A leucine on a helix of pyridoxamine 5'-phosphate oxidase from Bacteroidota gives a binder a hydrophobic foothold, in a site that also offers charged side chains and exposed backbone. A 63-residue minibinder meets it with two helices and their connecting loop. All structures and binding effects here are computed, not measured.

Target: MNIDPFQLFTKWYAEELEKSTNSLPAACCISTIGLDEYPNARFVSLKELKNDAFIITGPLQSRKGMEIEKSPKIAITFWWETTQRQIRIQGNASKISNSEAISYFKPRAKDSKIISTISEQGNIVESIDTFKQKFYEAESIYKNNDVVKPENWGGYAIQPIRIEFMEFKTNRFHHRTLFQLNNKEWTTTILQP

Starting binder: MNIKKIIETAKKIDRILYKLKQIEEHGSGDIKEGFGYPASDVLILLDLLAERTKELIEVIENS

Predicted structure:
Amino acid sequence: MNIDPFQLFTKWYAEELEKSTNSLPAACCISTIGLDEYPNARFVSLKELKNDAFIITGPLQSRKGMEIEKSPKIAITFWWETTQRQIRIQGNASKISNSEAISYFKPRAKDSKIISTISEQGNIVESIDTFKQKFYEAESIYKNNDVVKPENWGGYAIQPIRIEFMEFKTNRFHHRTLFQLNNKEWTTTILQP
Amino acid sequence: MNIKKIIETAKKIDRILYKLKQIEEHGSGDIKEGFGYPASDVLILLDLLAERTKELIEVIENS
Repeated sequence: MNIDPFQLFTKWYAEELEKSTNSLPAACCISTIGLDEYPNARFVSLKELKNDAFIITGPLQSRKGMEIEKSPKIAITFWWETTQRQIRIQGNASKISNSEAISYFKPRAKDSKIISTISEQGNIVESIDTFKQKFYEAESIYKNNDVVKPENWGGYAIQPIRIEFMEFKTNRFHHRTLFQLNNKEWTTTILQP
Repeated sequence: MNIKKIIETAKKIDRILYKLKQIEEHGSGDIKEGFGYPASDVLILLDLLAERTKELIEVIENS
């Protein structure tokens, strides 16, 4: 079969997006190799599938950003409860350009843009009230102006080498299809449930 | 005329429009922000809207 896995991903994403009432199909778990070699993981949002790469964004100096810089091997897992599907991705991350990062920053909610400007994500703060005061001061500054993307905010393109598509079946014969990248061509295998 | 199928398709259209309105009103969202859809979902939702609208017309015309 010559189906490219990105077409299948896009089809499954659109089906979950249409049918879901309470879930966000862009939500995914990104797994990184920790700075101390323990696996590390957290939920983020897929911003786009573009040029055969999965785009994520955020502060470049976050723990996630430092881990990716040290070791660019990434796993991504989607769980789509409405359609009962899982997608598991392994690939390599690279930074997107500043102009691409600007394009993902601009449509964000204004409060989220302001937080991106003032927060050193993951760093210690004395109290949440101290951070809230910082936010209100910034909010006043940006009352009538757009928020410019901070220099340390960017994104990563994850280029996959492996993608597994799994459909859970009520009869327990789950369908598992693995796409593997070999010499710039995708090959498929069927895996046992 | 299949009233159940007409209603089901119309409800899909309504949910798609709701999601488009959320993106327009609130901007692009992220799971860390507790709500929202990425801006790229707009094109996907517009394609789905076109497909569900065409489906609705076909269901009515074939009744």

Each round modifies the best design so far. Residues belong to the binder unless identified as the target's.

## Round 1: S28I, K32N, S40K

Loop residue S28 makes backbone hydrogen bonds with target P107 and A109, and K32 lies near target K64. On the second helix, S40 bonds to the target's K47 backbone and touches its E48.

Computed binding goes up, and all three substitutions stay. I28 loses the bond to target P107 but adds packing against target R108, N32 removes a like-charge pairing, and K40 forms a salt bridge with target E48. Better packing and charge matching may both contribute.

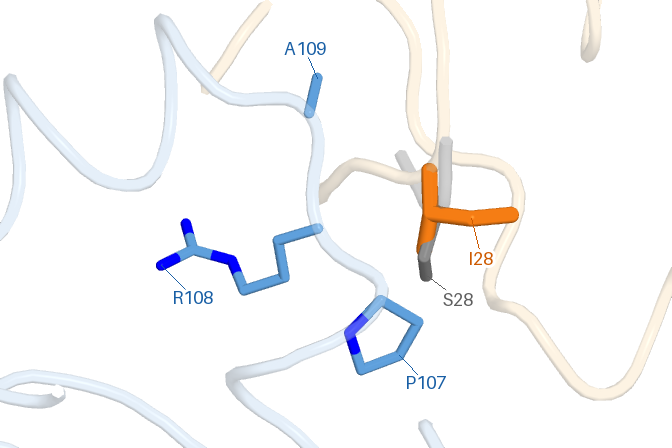
S28I beside target P107, R108 and A109, with the old side chain gray, the new one orange and target residues blue. Here and below, any dashes link polar atoms that lie close in one sampled model; a bond that most other predictions lack is treated as absent in the text.

## Round 2: H26Y, N32V, A39I

H26, on the first helix, grazes target A109, and N32 brushes target F43 and Q121. A39, on the second helix, rests on target P107.

The modelled interaction gets weaker, so the set is dropped. Y26 finds no lasting partner, while V32 and I39 gain nothing. D30 picks up a salt bridge to target R108, but both it and G36 lose hydrogen bonds to target S45, a possible cause.

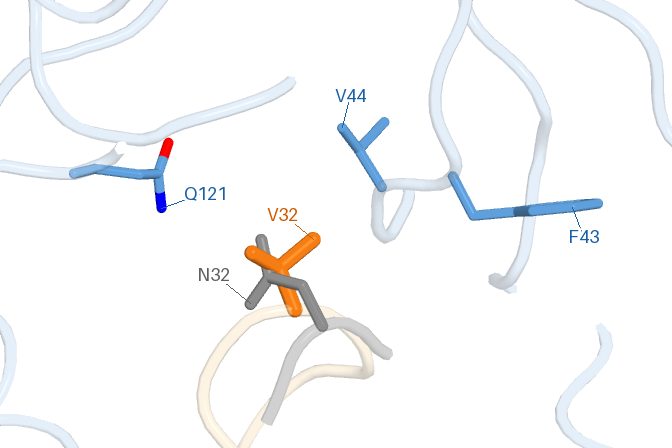
N32V near target F43, V44 and Q121.

## Round 3: K12P, Y37I, D41R

K12 skims target E18. Y37 touches target L24 and bonds to the target's S23 backbone, while D41 bonds to target Y13 and lies against target L17.

This combination is predicted to be very harmful and is discarded. It yields no reliable pose from which to read contacts. Proline may break the first helix, and arginine may fit poorly where a short acid meets the tyrosine.

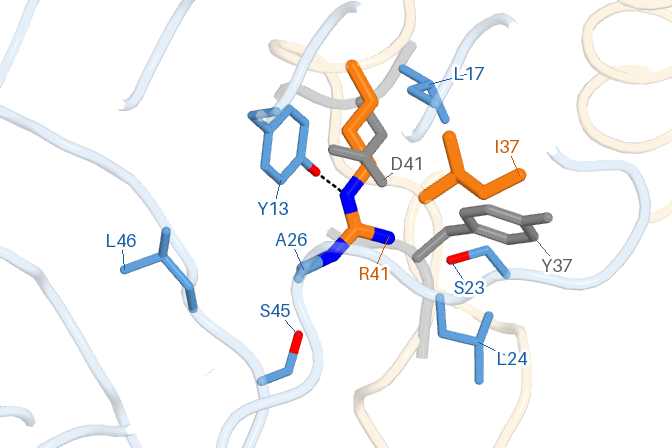
D41R and Y37I with target Y13, L17, S23 and L24.

## Round 4: R15Y, D30Y, Y37E

R15 lightly touches target E18, K19 and T21. In the loop, D30 bonds to target S45 and pairs with target K47, while Y37 meets target S23 and L24.

Computed binding falls sharply, and nothing is kept. Y15 bonds to target S20 and T21, Y30 loses its hold, and E37 takes over the salt bridge to target K47. The pose shifts and I28 leaves target residues 107–109, which probably outweighs the gains.

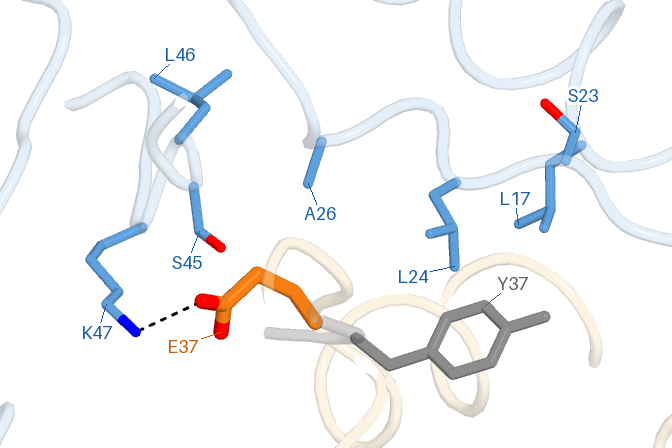
Y37E among target L24, A26, S45 and K47.

## Round 5: K19S, K40P, L45F

K19 reaches from the first helix to the backbone of target L17, E18 and S20. K40 pairs with target E48, and L45 leans on target L17.

The set is computed to be strongly unfavorable and is rejected. The binder cannot be placed with confidence. Plausibly, serine is too short to reach the backbone, and proline sacrifices the salt bridge.

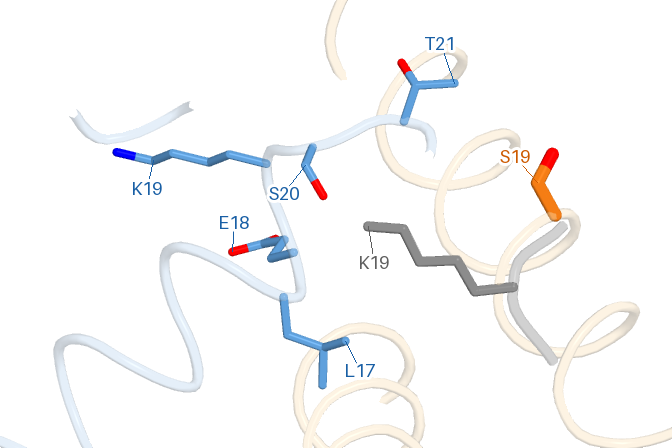
K19S overlaid on the earlier design's pose, beside target L17, E18 and S20.

## Round 6: G36P, P38V, L43P

In the loop, the G36 backbone bonds to target S45, and P38 sits against target A26 and K47. L43, in the second helix, has no stable target contact.

The modelled interaction gets stronger, making this the best design so far. P36 trades the hydrogen bond for packing against target L24, V38 retains target A26, and F35 now reaches target A109. P36 may steady the loop in a useful shape. P43 makes no steady contact and, since proline usually strains helices, may simply be tolerated.

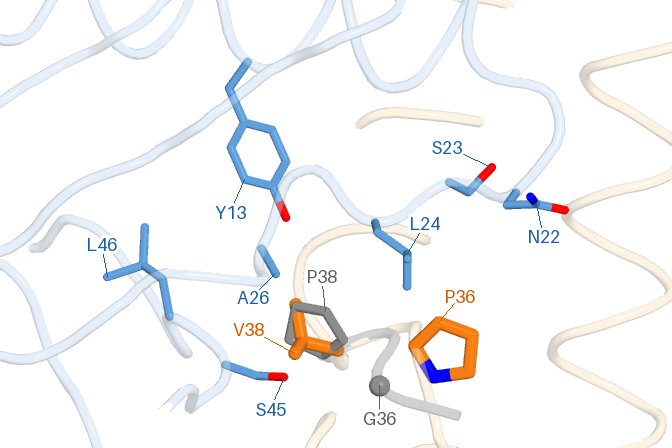
P38V and G36P with target L24, A26 and S45.

## Round 7: E33K, V38L, D41N

Loop residue E33 pairs with target R108 and bonds to target S112. V38 touches target A26, and D41 meets target Y13 and L17.

Computed binding drops steeply, and the substitutions are abandoned. No dependable pose emerges. Repulsion between K33 and target R108 is a reasonable suspect, though extra bulk at 38 or lost charge at 41 could matter too.

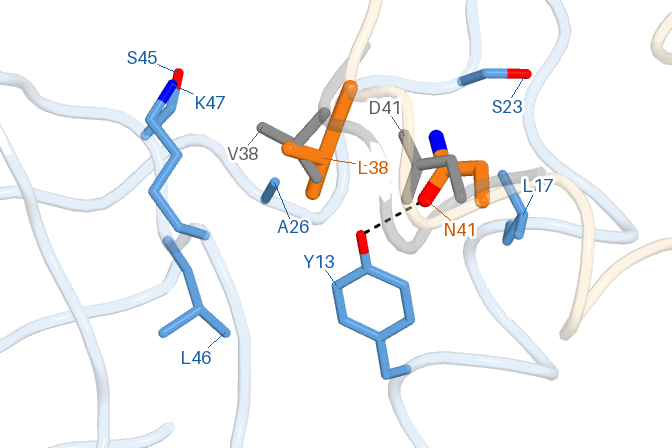
V38L and D41N near target Y13, L17 and A26.

## Round 8: Y18K, E33D, A50S

Helix residues Y18 and A50 have no consistent target partners, whereas E33 engages target R108 and S112.

The trio is predicted to be harmful and is set aside. D33 keeps both partners, but I28 slips off target R108, A39 leaves target P107, and D30 loses its bond to target S45. The shorter acid might tug the loop, or serine might weaken the second helix.

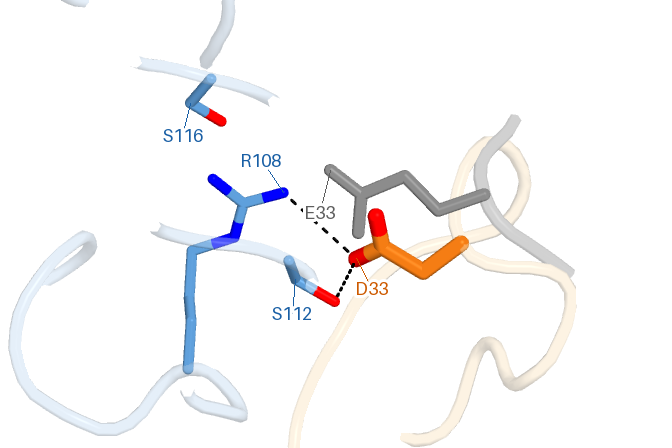
E33D beside target R108, S112 and S116.

## Round 9: D30E, L48F, R52M

D30 contacts target V44, S45 and K47. On the second helix, L48 rests against target E18, with which R52 forms a salt bridge.

The modelled interaction gets much weaker, so none is retained. E30 preserves the old contacts, F48 adds target A14, and M52 touches target E18 without balancing its charge. R15 supplies a replacement bridge, but I28 loses its packing against target P107 and R108, suggesting that the binder sits less well.

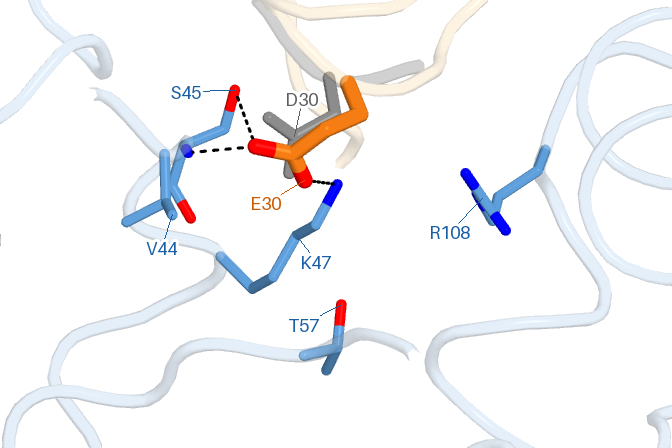
D30E with target V44, S45 and K47.

## Round 10: I28A, N32Q, V38P

I28 lies against target P107 and R108 and bonds to the target's A109 backbone. N32 grazes target F43, V44 and Q121, and V38 touches target A26.

These substitutions are computed to be highly unfavorable and are dropped. A28 gains a backbone bond to target P107 but loses target R108, Q32 meets target V44, and P38 adds target K47. F35 leaves target A109. The contacts alone hardly explain so large a decline.

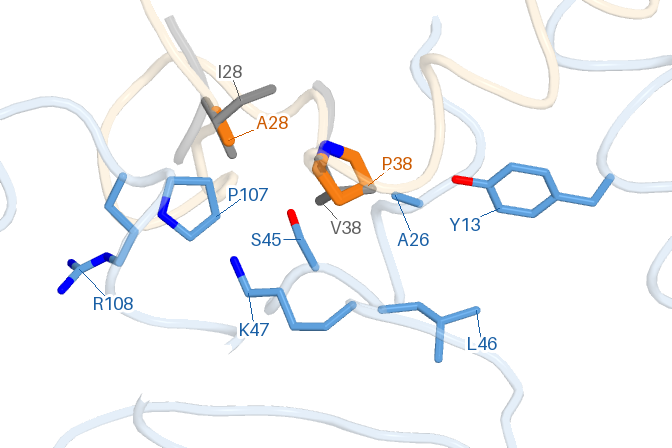
I28A and V38P near target A26, K47, P107 and R108.

## Round 11: Y18K, K21R, F35I

Y18 and K21, on the first helix, make no sustained contact with the target. Loop residue F35 rests on target A109.

The set is predicted to be helpful and is carried forward. K18 and R21 remain without partners, I35 only brushes target S45, A109 and S112, and I28 loses its packing against target R108. These contacts do not account for the gain.

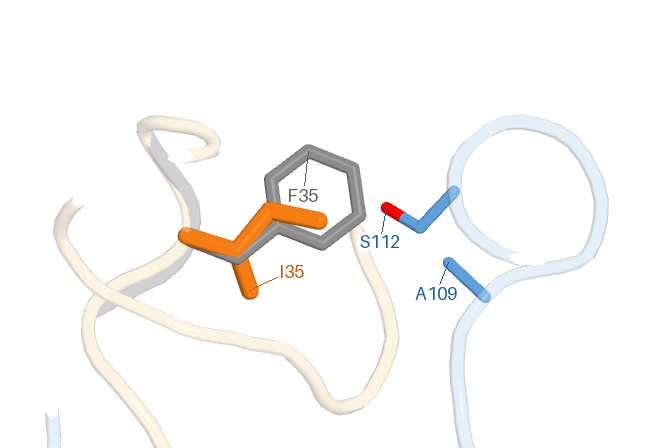
F35I beside target A109 and S112.

## Round 12: K11E, K12S, E33D

On the first helix, K11 has no regular target partner and K12 skims target E18. E33 still holds target R108 and S112.

Computed binding is essentially unchanged, and the best design so far stands. E11 stays unengaged, S12 bonds to target E18, and D33 keeps the salt bridge and hydrogen bond. Either acid may therefore serve at 33, which casts doubt on E33D as the cause in round 8.

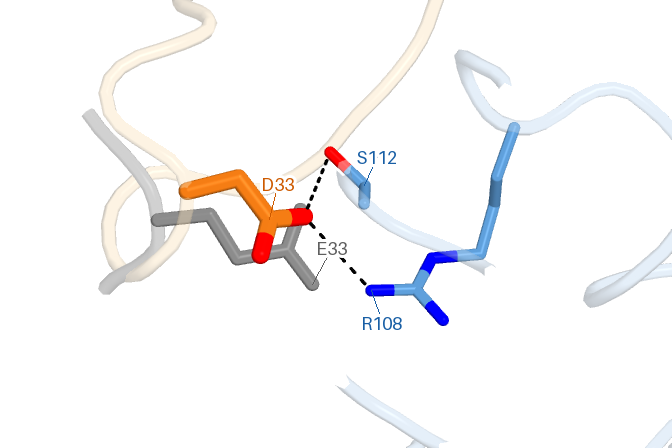
E33D with target R108 and S112.

## Round 13: I28A, V38P, K40S

I28 meets target P107 and A109, V38 touches target A26, and K40 pairs with target E48.

A large loss of binding is predicted, and the variant is discarded. A28 and P38 make the same contacts as in round 10, while S40 exchanges the salt bridge for a bond to the target's K47 backbone. The lost charge pair may hurt, but suspicion also falls on the two repeated substitutions.

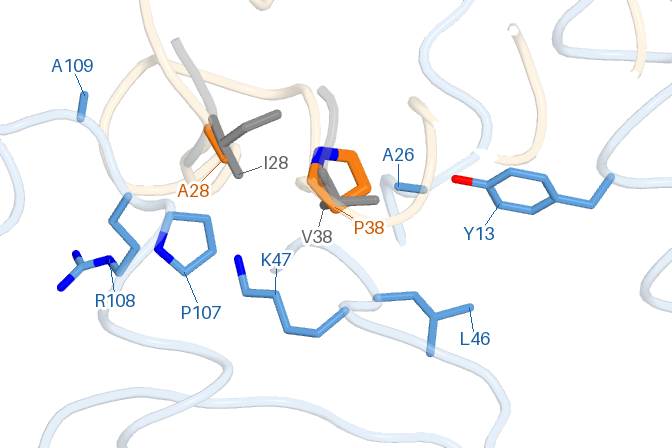
V38P and I28A among target A26, K47, P107 and A109.

## Round 14: R15V, P36V, R52H

R15 brushes target E18, K19 and S20, P36 sits on target L24, and R52 pairs with target E18.

Computed binding goes down, so these are left behind. V15 only grazes target E18, V36 keeps target L24, and H52 offers target E18 a hydrogen bond in place of a salt bridge. Less positive charge near that glutamate, or a looser loop, could be responsible.

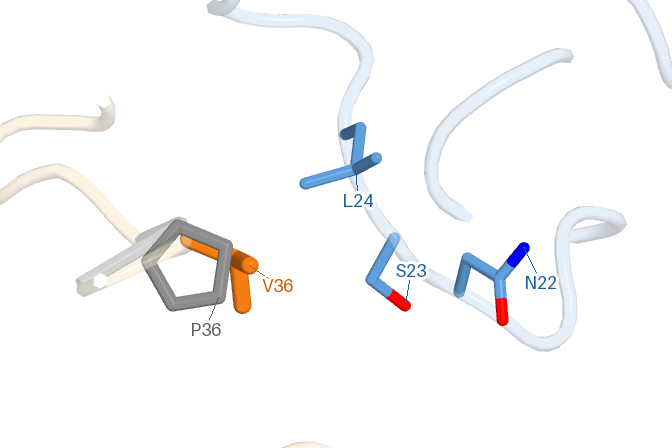
P36V near target N22, S23 and L24.

## Round 15: I28A, I35A, V38P

I28 contacts target P107 and A109, I35 lightly touches target S45, A109 and S112, and V38 rests on target A26.

The modelled interaction becomes far weaker, and the set is rejected. A35 has no lasting contact, while A28 and P38 repeat their earlier ones. Every variant combining I28A with V38P fares badly, so the pair is probably costly, perhaps through poorer packing or loop shape. Neither is tested without the other.

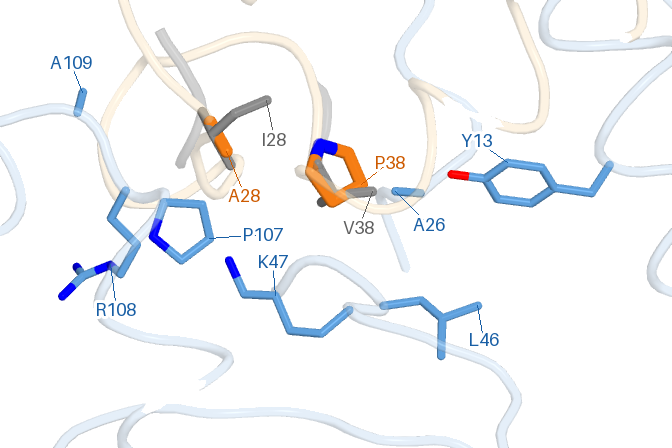
V38P and I28A with target A26, K47, P107 and R108.

## What the target wants

The best design overall comes from round 11 and is predicted to bind far better than the start, with a confidently modelled interface. It carries Y18K, K21R, S28I, K32N, F35I, G36P, P38V, S40K and L43P.

Final binder: MNIKKIIETAKKIDRILKKLRQIEEHGIGDINEGIPYVAKDVPILLDLLAERTKELIEVIENS

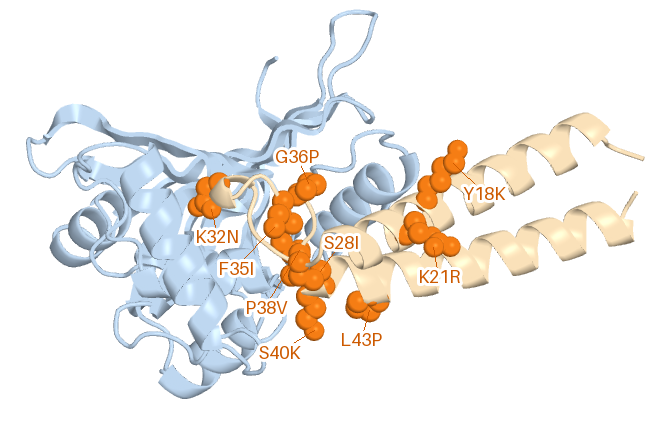
The final complex, with the target pale blue, the binder pale orange and side chains that differ from the start as orange spheres.

The predictions favor a loop that combines hydrophobic packing with backbone hydrogen bonds. I28 meets target P107 and A109, P36 covers target L24, and V38 touches target A26. I31, never varied, lies against target L24, A27, F43 and V44. On the second helix, the nonpolar I44 and L45 cover target L17, beside the hydrogen bond from D41 to target Y13.

Around this packing, the predictions favor complementary charges: acids at 30 and 33 for target K47 and R108, and bases at 40 and 52 for target E48 and E18. A long hydrogen-bond donor at 19 reaches the target's backbone around L17.

Because substitutions come in groups, lessons about single positions remain inferences. The predictions disfavor sets that remove those charges, replace D41, or pair alanine at 28 with proline at 38. Proline depends on its setting: it appears at 36 and 43 in a favorable set, but at 12 and 40 in strongly unfavorable ones.